# Reading a nanobody interface with a PqqD family protein

A tyrosine stands on one helix of the PqqD family protein from Vagococcus humatus, offering an aromatic face to two different loops of a nanobody. That protein is our target, and the nanobody is our binder. Every structure and change in binding described here is computed, and none is measured.

Target: MRELLVKVTNKKPKVYDATEDPYLNLIFMKNPNINYQKKEGQIVVTKKQNHWTQRFFRKLYFKIPEQTYITLDKYSSFVFEQVDGSKTVREIGQELAAQYDEASAQLYDRLILYLNYLDKEENWIQLVK

Starting nanobody: QVQLQESGGGLVQPGGSLRLSCAASGRIFYVLYMSWFRQAPGKEREFVATARWLDGRTFYADSVQGRFTVSRDNAKNTVYLQMNSLKPEDTAVYYCAIEIPTPSGKFEDYWGQGTQVTVSS

Co-folded model of the target and the binder:
Amino acid sequence: MRELLVKVTNKKPKVYDATEDPYLNLIFMKNPNINYQKKEGQIVVTKKQNHWTQRFFRKLYFKIPEQTYITLDKYSSFVFEQVDGSKTVREIGQELAAQYDEASAQLYDRLILYLNYLDKEENWIQLVK
Amino acid sequence: QVQLQESGGGLVQPGGSLRLSCAASGRIFYVLYMSWFRQAPGKEREFVATARWLDGRTFYADSVQGRFTVSRDNAKNTVYLQMNSLKPEDTAVYYCAIEIPTPSGKFEDYWGQGTQVTVSS
Repeated sequence: MRELLVKVTNKKPKVYDATEDPYLNLIFMKNPNINYQKKEGQIVVTKKQNHWTQRFFRKLYFKIPEQTYITLDKYSSFVFEQVDGSKTVREIGQELAAQYDEASAQLYDRLILYLNYLDKEENWIQLVK
Repeated sequence: QVQLQESGGGLVQPGGSLRLSCAASGRIFYVLYMSWFRQAPGKEREFVATARWLDGRTFYADSVQGRFTVSRDNAKNTVYLQMNSLKPEDTAVYYCAIEIPTPSGKFEDYWGQGTQVTVSS
């Protein structure tokens, strides 16, 4: 992540600024069906593997676990906790920058993309408005 | 799981033009940047140009500003690099790279195999 972004922005390109992105006005909430807990300052999301093919192979002779655990890094754990159905993406970004003393346009680029990924690919969060 | 394929390289005279393509396999919904890098023999890989996925904004290294144009076709999962007014110092292997998120919050980098661009008389 940081290596590619650092190479892109090492020369301080003149024309990028994620702080104007309309995505920053969106508000998300956590999907009520997501199972997670906090361990040692990090969010751990539990994904159940109950698709019929997984249950079928588990019964035959494959050792397929019933659950998979995904540990979020410190930054993503903080972001995930801030998704509360009330804060805008911009407000989450401001809280993240203040918490980790890192305010940059790249922070907002990564935040937008990560939240969009959680919404569209993982369905861990969903749009309120 | 993601594969990148560059094409369009070749031999061209100074002042000439080439158009490079980078096609990503499958549909890539969450790419942060689609970028071009280059590496000349005996030198380190350097940034050339990028297109930001979310809004299509573009950024260029100073050495190619005004001569190179990056663009994309989202329907084809393809990014292009139009190279005009080519100079011998543009001679390099050109690489396409993307950065995509993972559930843990880390982003992973993927690189193509490269395409050779040679500018000589």

Residues are numbered sequentially along each chain, not by an antibody scheme. The tyrosine is target Y117, which shares its helix with D109, R110, L113 and Y114. The binder's CDR1 and CDR3 loops meet this helix, while CDR2 reaches a target loop around V15 and Y16. Each mutant is compared with the working design, the best so far, beginning with the starting nanobody.

## S104→G

What happens when this CDR3 serine gives up its side chain?

Prediction: S104→G is predicted to be tolerated. Serine and glycine make the same backbone-to-backbone hydrogen bond with target D73, a bond that needs no side chain. The working design keeps serine.

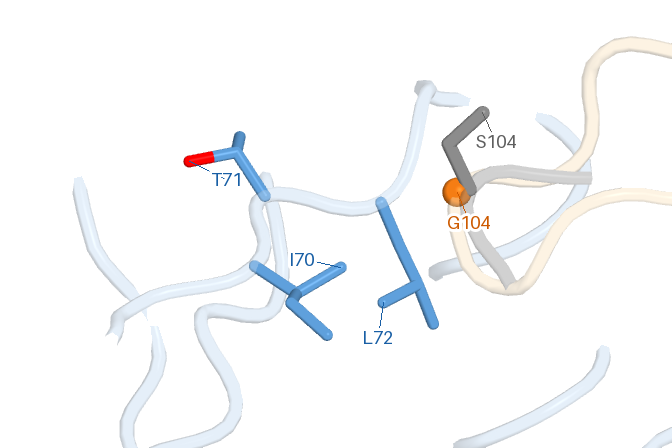
S104→G beside target I70, T71 and L72, with the old side chain gray, the new one orange and target residues blue. Dashes in these pictures mark polar contacts in a single prediction; the text goes by what most predictions agree on, which may be fewer bonds.

## Y30→P

How does proline compare with tyrosine in CDR1?

Prediction: Y30→P leaves predicted binding about unchanged. Tyrosine lies against target Y117, K120 and E121 and hydrogen-bonds to the E121 backbone, whereas proline only grazes target L113. New contacts may compensate, as binder E99 meets target L5 and binder W111 meets target L4. The swap is not adopted.

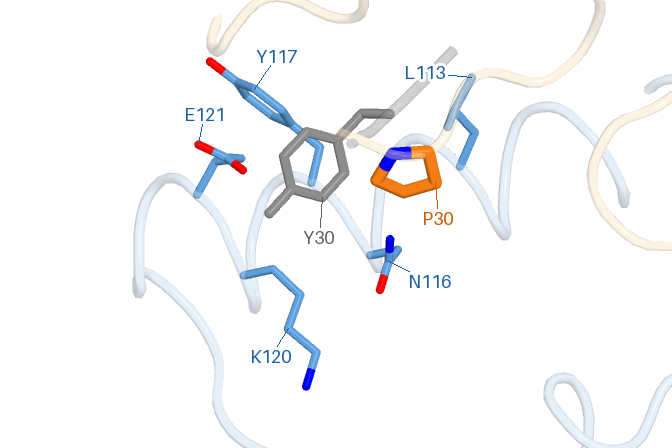
Y30→P with target L113, Y117, K120 and E121.

## E99→D

What if an acid in CDR3 becomes one carbon shorter?

Prediction: E99→D is expected to make little difference. The salt bridge to target R110 disappears, and aspartate merely brushes target L5. Binder F37 picks up target V8, while binder F59 loses target Y16. The bridge seems dispensable in this setting, but glutamate stays.

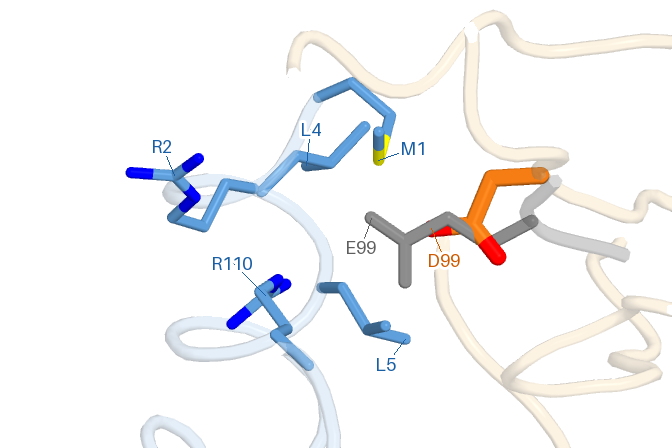
E99→D with target R2, L4, L5 and R110.

## S104→Y

What does an aromatic ring do at binder position 104?

Prediction: S104→Y is predicted to be severely damaging. Serine's backbone bonds to target D73, but the mutant cannot be placed reliably on the target, so there are no new contacts to inspect. Perhaps a broad, rigid ring fits poorly at this bend. Serine remains.

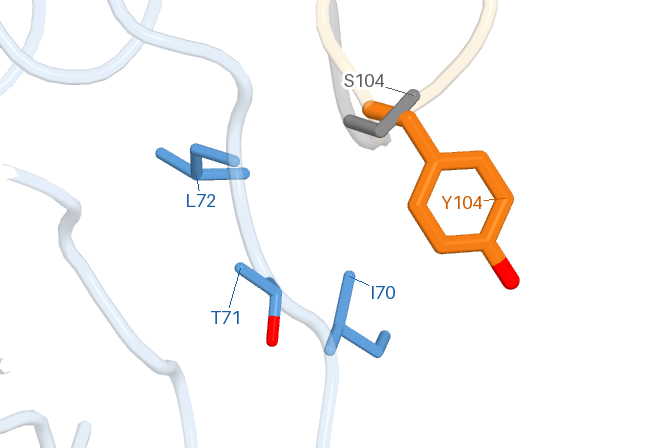
S104→Y with target I70, T71 and L72.

## F107→K

Suppose a CDR3 phenylalanine becomes lysine: what follows?

Prediction: F107→K brings a large predicted loss. The ring rests against target R110 and L113, and without it no dependable binding arrangement emerges. Lysine plausibly sacrifices nonpolar surface while bringing a positive charge near an arginine. The working design retains phenylalanine.

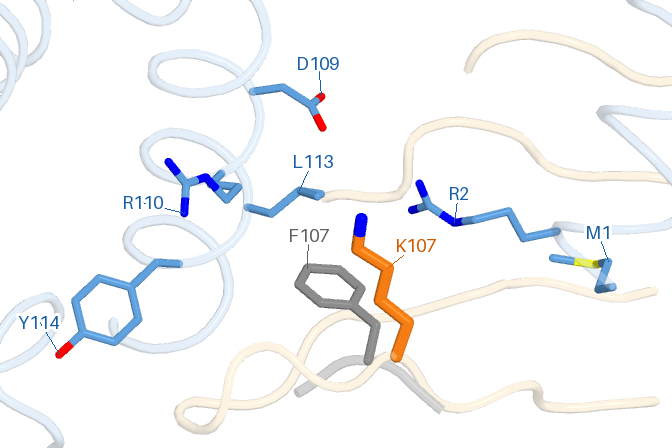
F107→K with target R2, D109, R110, L113 and Y114.

## F59→I

How does a branched side chain compare with a ring in CDR2?

Prediction: With F59→I, predicted binding is essentially unchanged. Phenylalanine covers target P13, V15 and Y16, while isoleucine settles against K14 and V15 on the same loop. The trade appears roughly even, and it is not carried forward.

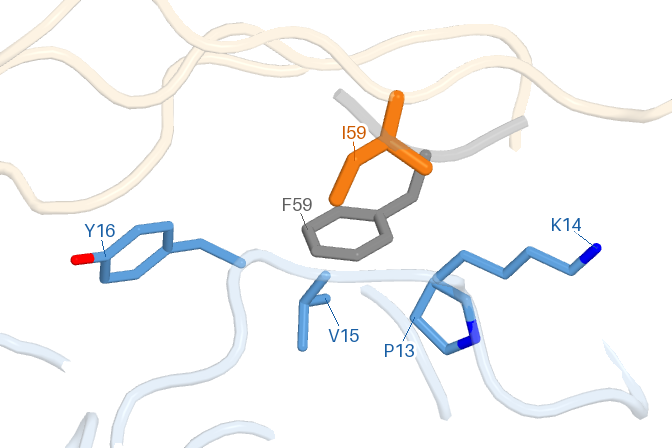
F59→I with target P13, K14, V15 and Y16.

## P101→L

What comes of putting leucine where a CDR3 proline faces the target helix?

Prediction: P101→L is predicted to be advantageous. Proline contacts target L113 and Y117; leucine contacts Y114 and Y117, and the nanobody shifts. Binder F29 now meets target Y117, and binder R52 and L54 meet target L113. In exchange, binder R52 loses its salt bridge to target D21, and binder P103 loses both its contact with target Y117 and its backbone hydrogen bond to Y114.

Leucine's longer nonpolar side chain may suit the tyrosine pair and let neighboring loops close around the helix. L101 joins the working design.

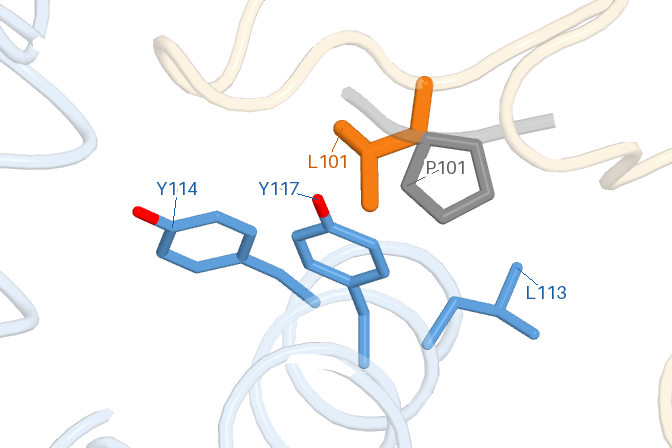
P101→L with target L113, Y114 and Y117.

## K106→R

Does it matter which positive side chain occupies this CDR3 position?

Prediction: K106→R is expected to be tolerated. Lysine only skims target D73, and arginine makes similarly faint contact with target R2, D73 and S76. Neither engages firmly, which may explain the tie. Lysine stays.

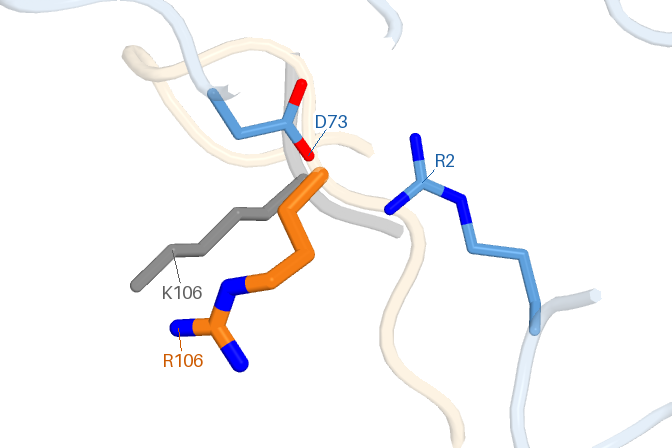
K106→R with target R2 and D73.

## A97→L

What happens when a framework alanine grows into leucine?

Prediction: A97→L has little effect on predicted binding. Alanine scarcely reaches target L4, and leucine has no lasting target contact. The nanobody nevertheless moves: its F47 meets target K12, and its E99 forms a salt bridge there. Binder F29 and R52 release target Y117 and L113, respectively. These changes seem to cancel, and alanine is retained.

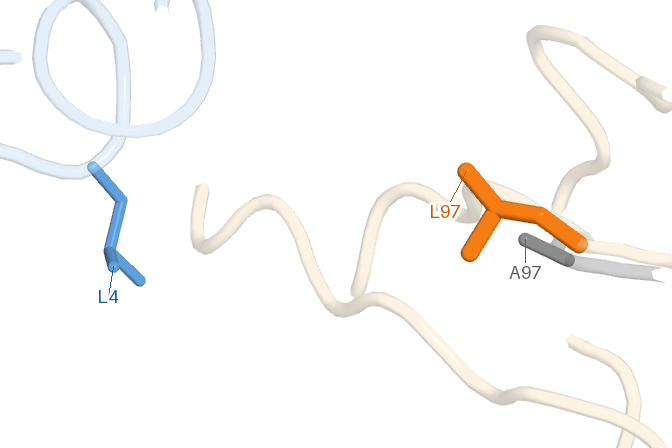
A97→L with target L4.

## G105→S

What if a CDR3 glycine acquires a small polar side chain?

Prediction: G105→S makes the nanobody far less likely to bind, by the model. Glycine sits lightly among target R2, D73, S76 and Y114, while the serine mutant finds no convincing placement. Space may be tight, or the loop may need backbone angles that favor glycine. The swap is dropped.

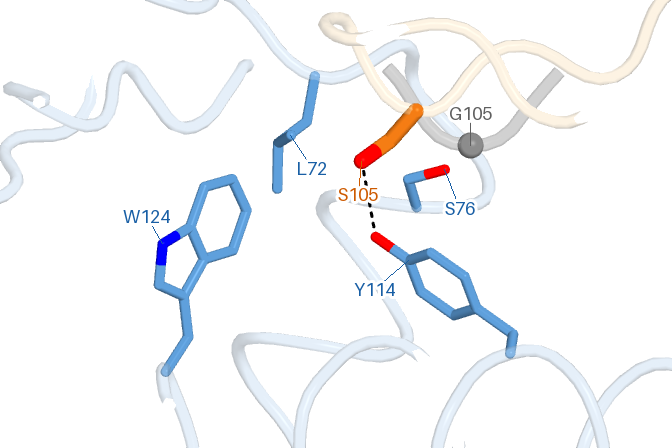
G105→S with target L72, S76, Y114 and W124.

## R52→N

How does the interface respond to asparagine in place of this CDR2 arginine?

Prediction: R52→N is expected to hurt badly. In the working design, arginine lies along target Y16 and L113 and forms a salt bridge with target D109. The mutant's position is unresolved, but a short, neutral amide probably supplies neither the reach nor the charge for that role. Arginine stays.

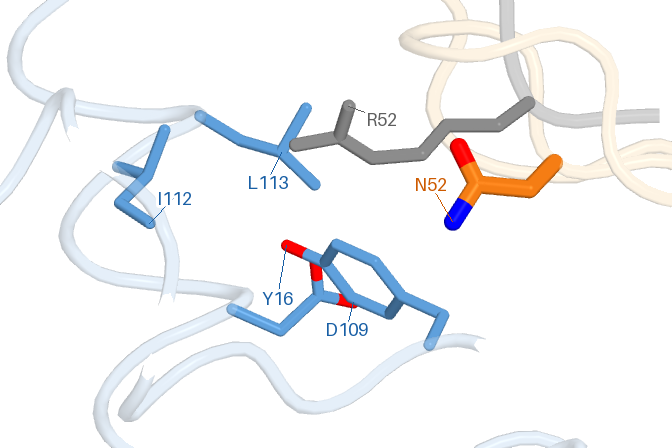
R52→N with target Y16, D109, I112 and L113.

## L101→N

What changes if the CDR3 leucine becomes a polar residue of similar size?

Prediction: L101→N reduces predicted binding. Leucine's close fit against target Y114 and Y117 fades to a light touch. Binder F29 loses target Y117 and binder R52 loses target L113, although binder P103 gains target Y117 and E122. Taken with proline, this suggests that both reach and nonpolar character matter here. Leucine is kept.

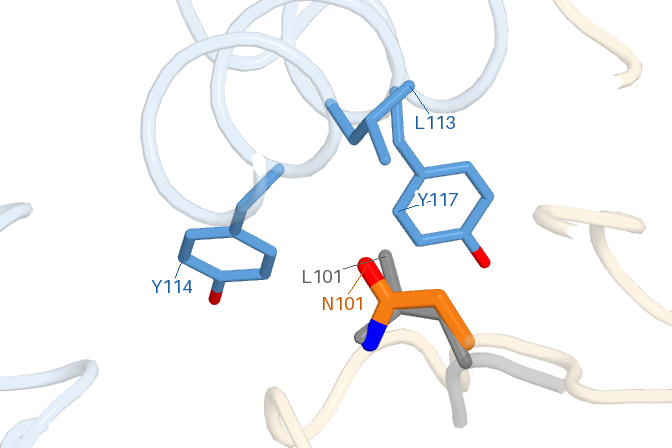
L101→N with target L113, Y114 and Y117.

## F107→D

What does a negative charge do at binder position 107?

Prediction: F107→D is predicted to be damaging. Phenylalanine now leans on target R2 and R110, and aspartate forms salt bridges with both. Meanwhile, target Y117 loses binder F29 and gains binder P103. Charged groups must shed water to pair, so the bridges may not repay the loss of the ring. Phenylalanine remains.

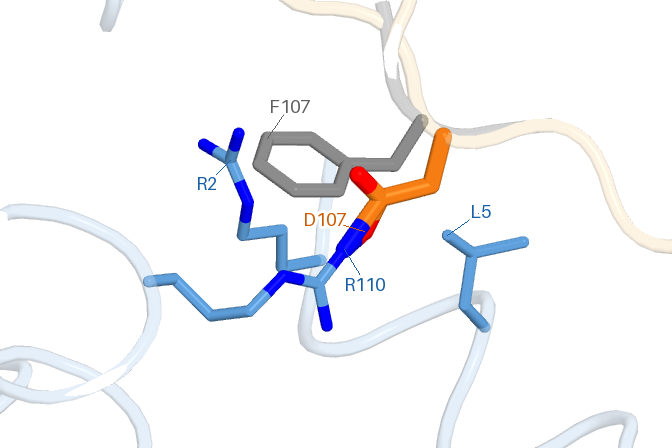
F107→D with target R2, L5 and R110.

## S104→R

How does a long, flexible, charged side chain fare at binder position 104?

Prediction: S104→R is expected to help. Arginine preserves the backbone bond with target D73, lies against target T71 and hydrogen-bonds to the T71 backbone. Binder P103 loses its hold on target I70. Arginine can plausibly reach a strand that serine and glycine cannot, bending where tyrosine's ring is rigid. R104 enters the working design alongside L101.

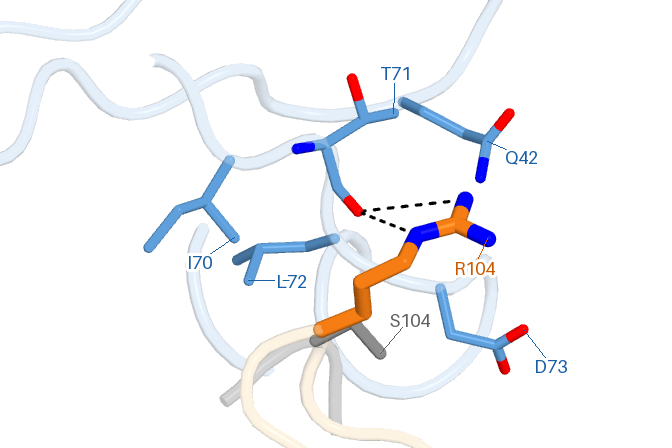
S104→R with target Q42, I70, T71, L72 and D73.

## F59→L

What happens with leucine at binder position 59?

Prediction: F59→L gives a predicted loss. Contact moves from target V15 and Y16 to K14 and V15. Losing the aromatic partner may matter, yet the tolerated isoleucine makes the same contacts in an earlier background. Contacts alone therefore do not explain the difference, which could reflect side-chain shape or the intervening swaps. Phenylalanine stays.

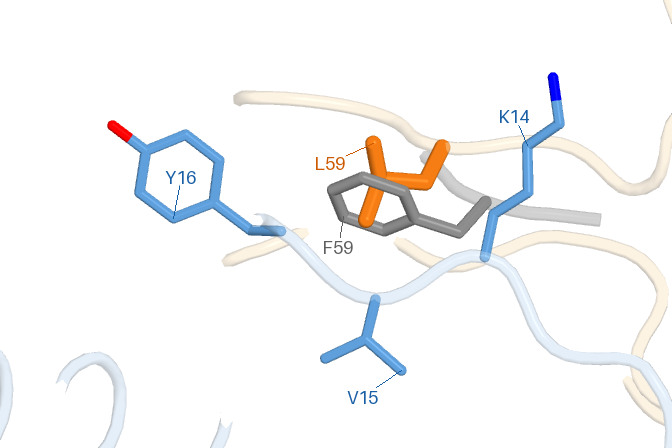
F59→L with target K14, V15 and Y16.

## F107→Y

What is the effect of adding a hydroxyl to this CDR3 ring?

Prediction: With F107→Y, predicted binding is sharply reduced. Phenylalanine at this stage nestles against target Y75 and R110, while tyrosine yields no trustworthy complex. The hydroxyl may lack room or a hydrogen-bond partner. Together with lysine and aspartate, it points to a preference for a wholly nonpolar side chain, and the working design keeps one.

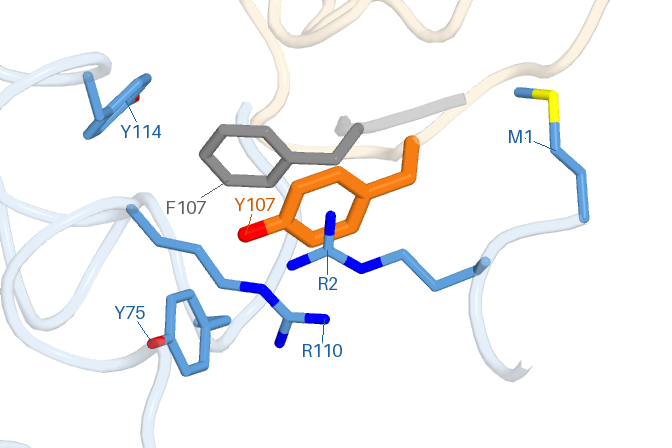
F107→Y with target R2, Y75, R110 and Y114.

## R57→Y

Suppose tyrosine replaces another CDR2 arginine: what then?

Prediction: R57→Y is predicted to be highly damaging. Arginine rests against target Y16, and the mutant has no well-defined position on the target. Attraction between a positive charge and an aromatic face may be what is lost, though the contacts cannot establish this. Arginine is retained.

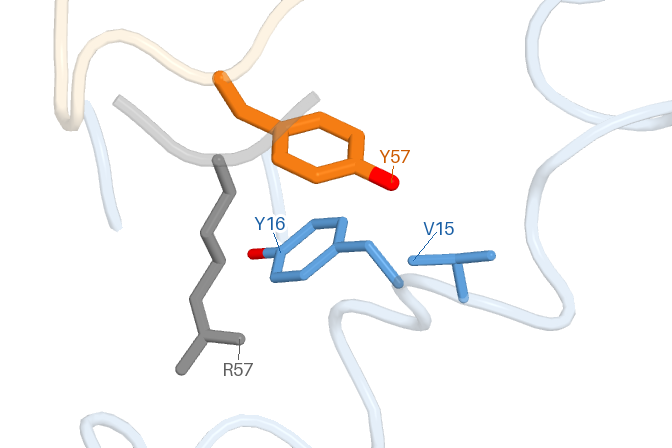
R57→Y with target V15 and Y16.

## P103→L

How does leucine compare with proline at position 103 of CDR3?

Prediction: The P103→L mutant is less likely to bind, by the model. Proline only brushes target I70 and L72. Leucine sits more firmly against I70, and binder Y30 gains a hydrogen bond to target N116. These added contacts do not explain the loss; proline may help by restraining the loop's shape. The swap is set aside.

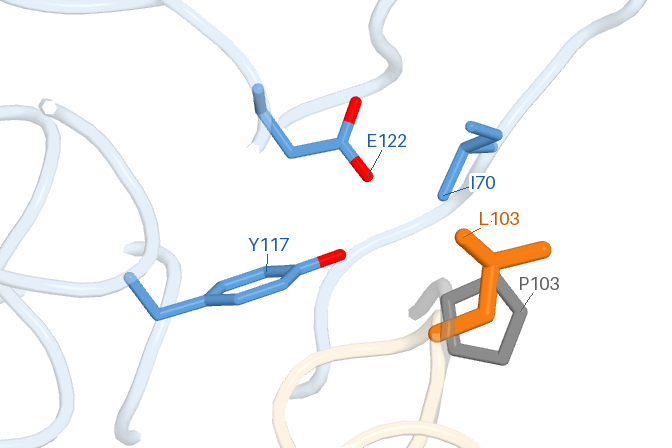
P103→L with target I70, Y117 and E122.

## The resulting nanobody

The best design overall carries P101→L and S104→R. Its predicted binding is greatly improved over the start, with moderate confidence in the modelled interface.

Final sequence: QVQLQESGGGLVQPGGSLRLSCAASGRIFYVLYMSWFRQAPGKEREFVATARWLDGRTFYADSVQGRFTVSRDNAKNTVYLQMNSLKPEDTAVYYCAIEILTPRGKFEDYWGQGTQVTVSS

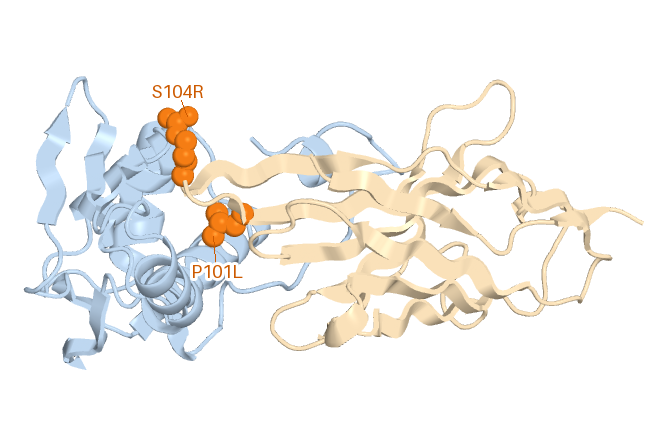
The whole final complex, with the target pale blue, the binder pale orange and the side chains from P101→L and S104→R as orange spheres.

## What does this target want from a binder?

The predictions favor nonpolar cover along the target helix. Binder L101 meets target Y114 and Y117, supported by binder F29 and Y30 at Y117 and by binder L32 and L54 at target L113. Binder position 107, against target Y75 and R110, prefers phenylalanine to every alternative tried.

In CDR2, they favor keeping R52 to bridge to target D109, with R57 and the F59 ring gathered around target Y16. In CDR3, they favor proline at 103, a long, flexible arginine at 104 to reach target T71, and glycine at 105, whose backbone bonds to target S76. Binder positions 30, 97, 99 and 106 look more forgiving, though each is tested with only one swap.

The modelled results argue against polar or charged replacements at binder position 107, asparagine at 52 or 101, tyrosine at 57 or 104, leucine at 59 or 103, and even a small serine at 105. They also caution against giving up a well-placed ring or a likely loop-shaping residue simply to add a salt bridge or a closer contact.